Q: The serine of the Asp-Ser-Leu motif is where an acyl carrier protein normally carries its phosphopantetheine arm. The target here is one from Tistrella, and the binder is a nanobody.

Target: MTTTETWQRAISDWIVENYRRRHGGDPGPVDLDTDIIESRILDSLSIMNFVAFLEELVEREIDIAKIDIENMRTIRRIRDGVLGEVA

Starting nanobody: QVQLQESGGGLVQAGGSLRLSCAASGTIPSDSDTGWYRQAPGKEREFVAAIYSDGTTDYADSVKGRFTISRDNAKNTVYLQMNSLKPEDTAVYYCAVFHLDRETFKLNAYWGQGTQVTVSS

Predicted complex (target, then binder):
Amino acid sequence: MTTTETWQRAISDWIVENYRRRHGGDPGPVDLDTDIIESRILDSLSIMNFVAFLEELVEREIDIAKIDIENMRTIRRIRDGVLGEVA
Amino acid sequence: QVQLQESGGGLVQAGGSLRLSCAASGTIPSDSDTGWYRQAPGKEREFVAAIYSDGTTDYADSVKGRFTISRDNAKNTVYLQMNSLKPEDTAVYYCAVFHLDRETFKLNAYWGQGTQVTVSS
């Protein structure tokens, strides 16, 4: 399994588990292009906690002040934009 | 501009209780979420509890059943009732308000200065 595939699975798992904790059920299928912001799968506070998770996943700091939420709307955008060049 | 001020911290014996307050100055959008975080010396800041704009709540596993978050919208204040305190709860506690502007897709984050909680054995 590639590093990119490992990160994608970890991201999806985190999103689903956060939703379960927040809402008590499953969000339905979360694929690479599901809009996790428009759908309200992630709320504003969950986004902050999610960034902390991403920092631990990639073992580096992510500048929260420079995060463009447009780059966090889907797992594909997170992979290609936020986590960057490794994809 | 939102400014947050925590109060209610202090020194307490294990098994005791404290109530933290987070008072906001300025206008907080009604679709904002509020959380408490804590940071012990030499450790990363960690999530403690949240109260969301729709009134639902969430807690870190380490505090669930012991801590209760609540909100008084008339006073612009969020509270954290901490019961059955343990030495491992010792930390600086921060409140934070988060607002996602859905027209610009910007996450606004406002943090308080923090209040020290020390739990002695």

Where does that serine sit?

A: It is the target's Ser44, at the start of a helix and within the binding site. Numbering is sequential along each chain, without an antibody scheme. All structures and binding effects here are model predictions, so experiments might disagree. Each variant is compared with the parent, the best design so far.

Q: Would Phe98Tyr hurt how this binder sticks to the target?

A: Yes, it's predicted to hurt. In CDR3, Phe98 rests against target Ser44, Leu45 and Met48, and its backbone hydrogen-bonds to Ser44. The variant has no reliable pose; the added hydroxyl may fit poorly on this largely nonpolar patch.

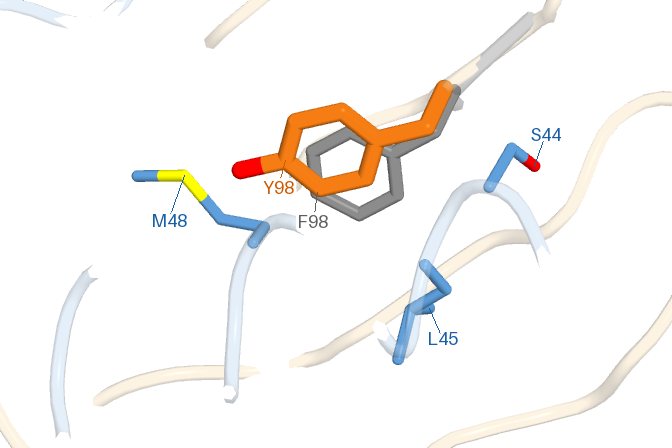
Phe98Tyr beside target Ser44, Leu45 and Met48, with old side chains gray, new ones orange and target residues blue. Throughout, dashed lines are the polar contacts of just the one model drawn; the discussion ignores those that don't recur across predictions.

Q: Do Asp54Thr and Arg102Asn together disrupt association with the target?

A: Yes, predicted association is badly disrupted. Asp54 in CDR2 forms a salt bridge with target Arg22, while Arg102 in CDR3 hydrogen-bonds to the target's Ile37 backbone and lies against its Arg40, despite the like charge. No convincing pose emerges, and either change could be responsible.

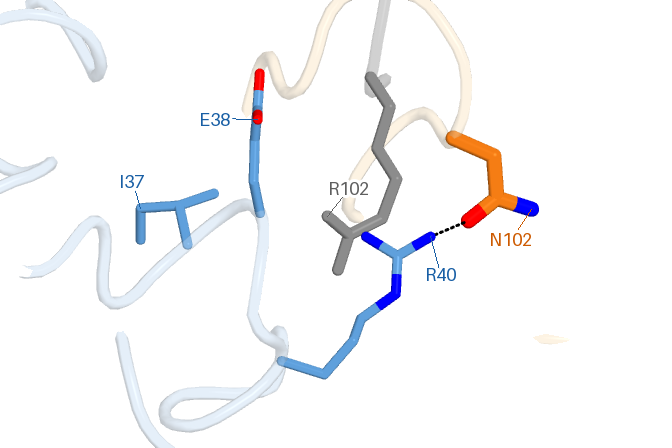
Arg102Asn near target Ile37, Glu38 and Arg40.

Q: Would Leu100Ser help or hurt the interaction?

A: Hurt, by prediction. This CDR3 position trades packing on target Ile69 for hydrogen bonds to target Ser44, while the binder's Asp33 and Phe98 each give up a bond to that serine. The new bonds seem merely to replace old ones, leaving the lost packing uncompensated.

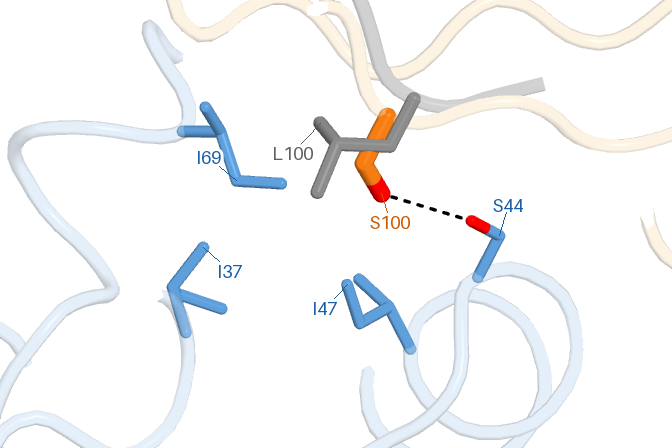
Leu100Ser among target Ile37, Ser44, Ile47 and Ile69.

Q: What verdict would you give Asp33Asn with Gly35Ala?

A: Unfavourable; predicted binding goes down. Both lie in CDR1. Asp33 hydrogen-bonds to target Ser44 and to the backbone of Ser44 and Leu45, as carboxylates often do at a helix's start. Asn33 keeps the side-chain bond but loses the backbone ones. Ala35 adds packing on target Leu45, while the binder's Leu100 leaves target Ile69. Neither change is isolated.

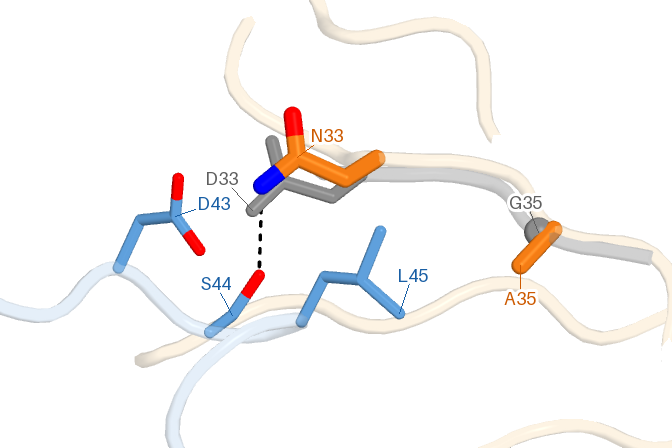
Asp33Asn and Gly35Ala beside target Asp43, Ser44 and Leu45.

Q: Would Leu100Pro plus Phe105Arg hurt binding?

A: Yes, they're expected to. Leu100 touches target Ile69, and Phe105, also in CDR3, covers target Ile37, Ile69, Glu70 and Arg73. The variant's pose is uncertain. Proline might distort the loop, or arginine might suit the isoleucines poorly.

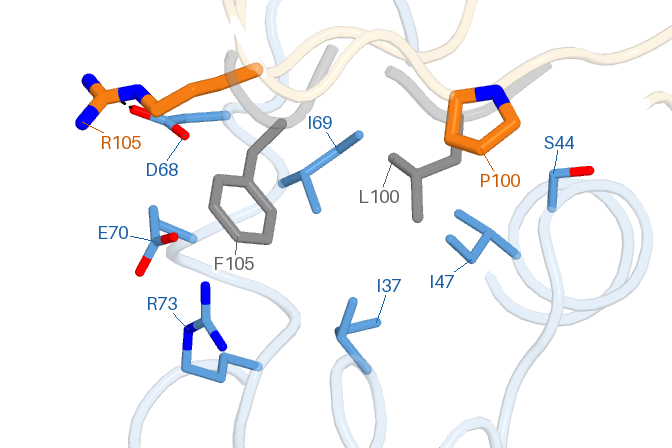
Leu100Pro and Phe105Arg near target Ile37, Ile69, Glu70 and Arg73.

Q: Does Lys106Glu disrupt association?

A: No, predicted association is essentially unaffected. Neither residue makes a lasting target contact from this CDR3 position, which probably explains why reversing the charge matters so little.

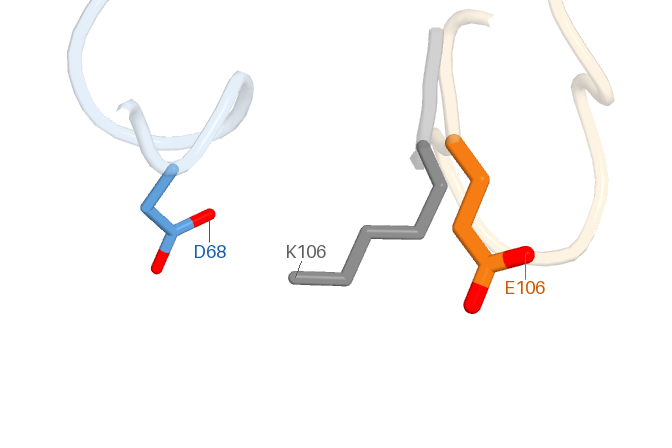
Lys106Glu with target Asp68.

Q: Would Leu100Asp with Leu107Tyr help or hurt?

A: Neither, really, in the prediction. At CDR3 position 107, tyrosine keeps leucine's packing on target Ser44, Ile47 and Ile69, reaches Ile64 and hydrogen-bonds to the Ser44 backbone. Asp100 leaves target Ile69 to touch Ile47 and bond to Ser44. Meanwhile the binder's Asp33 and Phe98 each lose a bond to Ser44, and its Arg102 loses the one to target Ile37. Gains and losses may cancel.

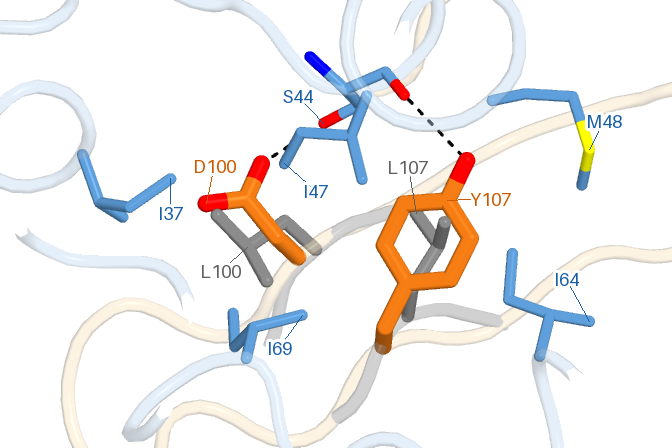
Leu100Asp and Leu107Tyr among target Ser44, Ile47, Ile64 and Ile69.

Q: What is your verdict on Asp33Thr?

A: Strongly unfavourable; predicted binding drops sharply, with no dependable pose. Threonine is uncharged and branched, and probably cannot reproduce aspartate's bonds to the backbone of target Ser44 and Leu45. Those appear to outweigh any repulsion from nearby target Asp43.

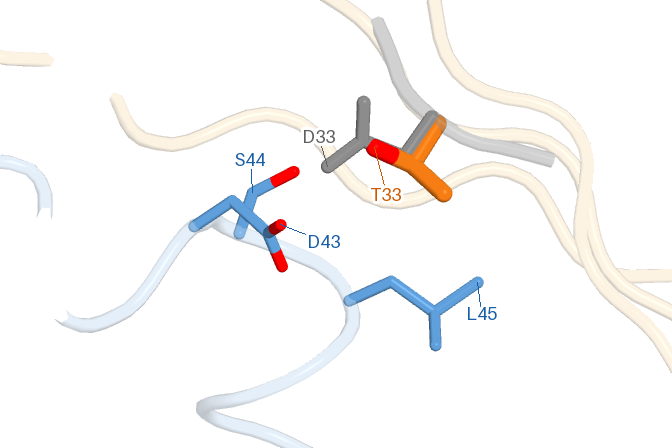
Asp33Thr laid onto the parent's pose, beside target Asp43, Ser44 and Leu45.

Q: Would Leu107Tyr alone hurt how the binder sticks?

A: No, it should help, actually, and this variant becomes the parent. Tyrosine retains leucine's contacts, extends to target Ile64 and hydrogen-bonds to the backbone of target Ser44 and Met48. A ring tipped with a hydroxyl can serve both greasy side chains and polar backbone. This suggests that Leu100Asp offset the benefit earlier.

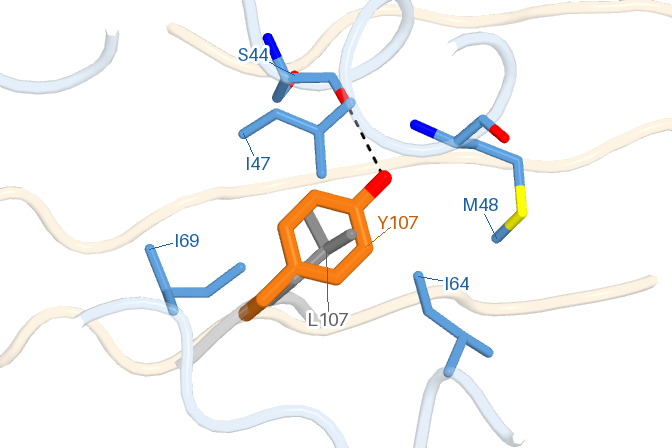
Leu107Tyr among target Ser44, Ile47, Met48, Ile64 and Ile69.

Q: Do Asp58Met and Leu100Phe disrupt association?

A: No, modelled association stays about level, so neither is kept. In CDR2, Met58 exchanges a salt bridge with target Arg21 for packing alone, on Arg21 and Arg22. Phe100 holds target Ile69 and adds Ile37, while the binder's Tyr52 slips off target Leu45. The extra packing may balance the losses.

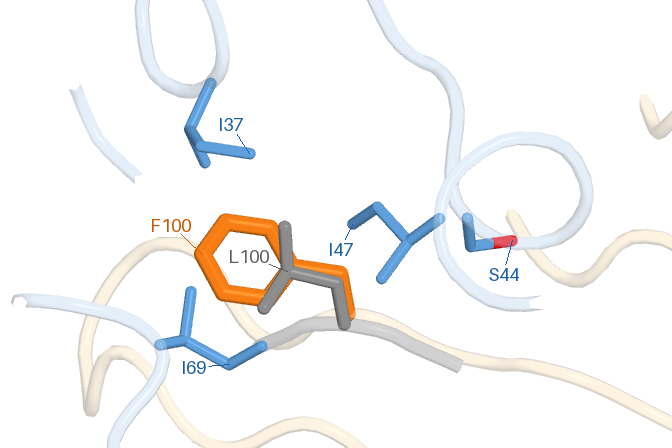
Leu100Phe near target Ile37, Ser44, Ile47 and Ile69.

Q: Would Tyr52Phe with Phe105Met help or hurt?

A: Help, by prediction, and both pass into the new parent. In CDR2, Phe52 packs on target Arg22, Asp43 and Leu45 just as tyrosine does, so the hydroxyl looks dispensable. Met105 keeps target Ile37 and Ile69 but drops Arg73, and the binder's Asp58 stops packing on target Arg21. These contacts don't explain the gain, and neither change can be credited alone.

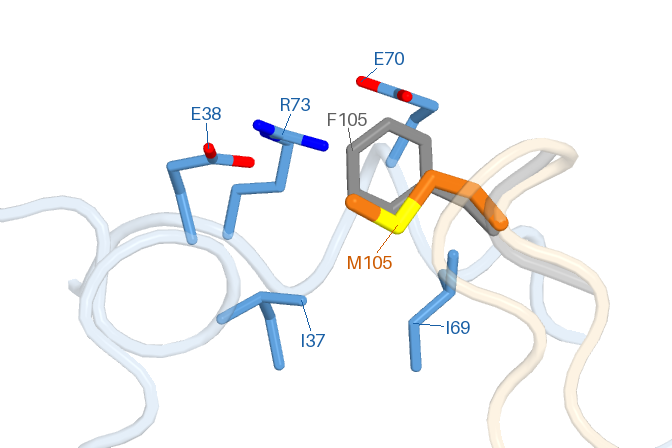
Phe105Met near target Ile37, Ile69, Glu70 and Arg73.

Q: What verdict would you give Phe98Leu?

A: Very unfavourable; expected binding falls steeply, and no trustworthy pose remains. Leucine is hydrophobic too, but probably cannot match the flat ring's fit against target Ser44, Leu45 and Met48.

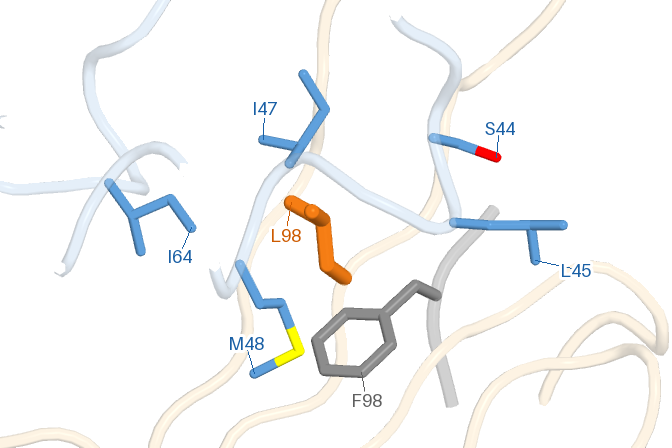
Phe98Leu beside target Ser44, Leu45 and Met48.

Q: Would Arg102Asn plus Tyr107Arg hurt binding?

A: Yes, they're predicted to hurt severely. Arg102 bonds to the target's Ile37 backbone, and Tyr107 to its Ser44 and Met48 backbone while covering Ile47 and Ile64. The variant finds no clear pose. Asparagine may be too short, or arginine unwelcome among isoleucines. Both variants carrying Arg102Asn fare badly, but each includes another change.

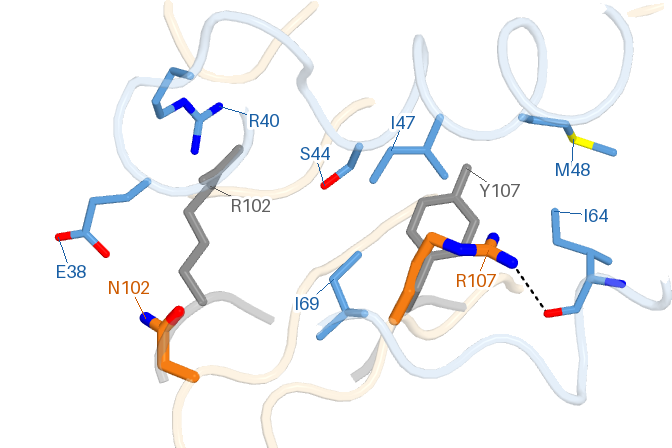
Arg102Asn and Tyr107Arg near target Arg40, Ser44, Ile47, Met48 and Ile64.

Q: Does Asp31Glu disrupt association?

A: No, computed association hardly shifts, and the parent stays. Asp31 in CDR1 only grazes target Ser44, whereas the longer glutamate forms a salt bridge with target Arg40. Such pairs often add little when water competes for both charges, as it may here.

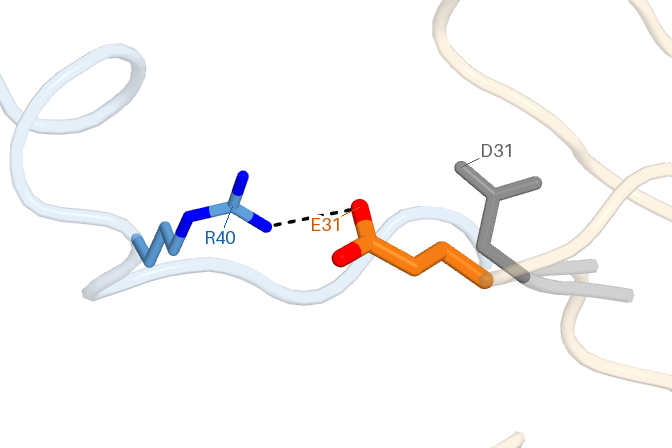
Asp31Glu with target Arg40.

Q: Would Ala50Gly help or hurt?

A: Help, the prediction says, making this the parent. Ala50 in CDR2 presses on target Leu45, while glycine scarcely reaches it, and the binder's Asp58 gains packing on target Arg22. Removing the methyl may let the surfaces settle together, though the contacts don't establish that.

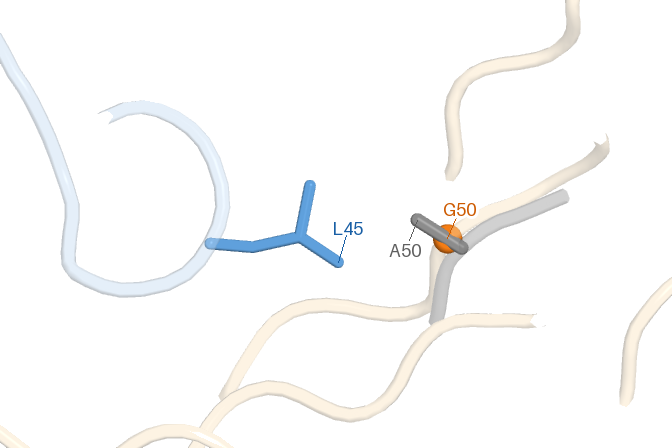
Ala50Gly beside target Leu45.

Q: And the verdict on Phe98Val?

A: Strongly unfavourable; predicted binding goes far down. Valine still touches target Ser44, Leu45 and Met48, but its backbone bond to Ser44 is gone. The binder's Asp33 also loses a bond to Ser44, and its framework Phe47 leaves Leu45. New contacts from binder Tyr37 to Leu45 and from Leu100 to Ser44 evidently don't compensate. With tyrosine and leucine also faring worse, phenylalanine's particular shape seems to matter.

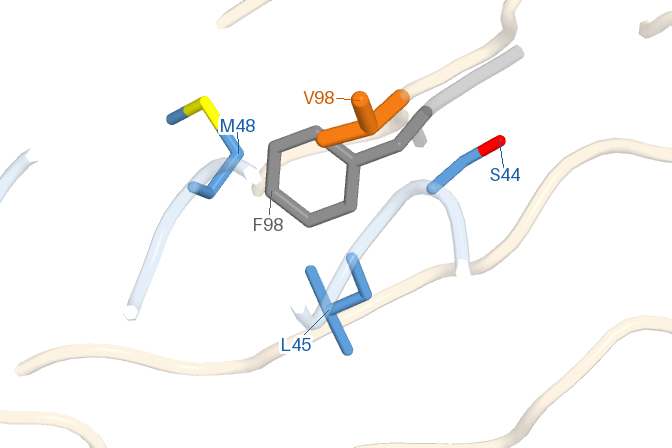
Phe98Val beside target Ser44, Leu45 and Met48.

Q: Which design comes out best?

A: The one carrying Ala50Gly, Tyr52Phe, Phe105Met and Leu107Tyr. It is predicted to bind far better than the start, with a confidently modelled interface.

Final nanobody: QVQLQESGGGLVQAGGSLRLSCAASGTIPSDSDTGWYRQAPGKEREFVAGIFSDGTTDYADSVKGRFTISRDNAKNTVYLQMNSLKPEDTAVYYCAVFHLDRETMKYNAYWGQGTQVTVSS

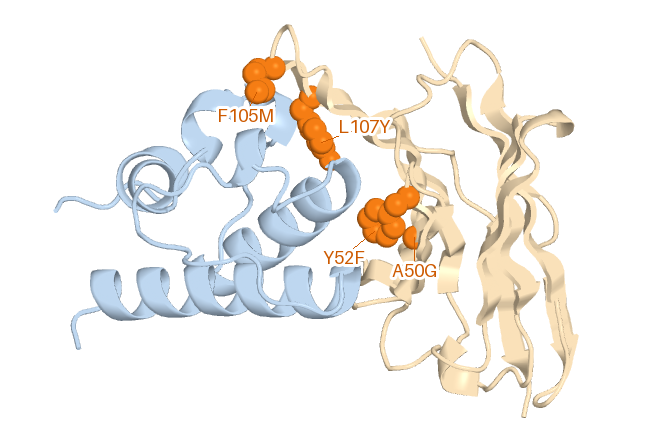
The final complex, with the target pale blue, the binder pale orange and side chains that differ from the start as orange spheres.

Q: What does this target want from a binder?

A: The predictions favor a close fit around target Ser44, Leu45 and Met48. That means aspartate at binder position 33 to bond with the helix backbone, phenylalanine at 98, and tyrosine at 107 to combine backbone bonds with packing on the target's isoleucines. Near target Leu45, they favor glycine at 50. They favor a hydrophobic side chain at 100 against target Ile69, and Phe52 and Met105 as a pair. Arg102 looks worth keeping, though it is never changed alone.

They argue against replacing the binder's Asp33 or Phe98, even with similar residues, and against small polar side chains at 100, which seem to compete for target Ser44. Reversing the charge at 106 or adding a salt bridge from 31 offers little predicted gain.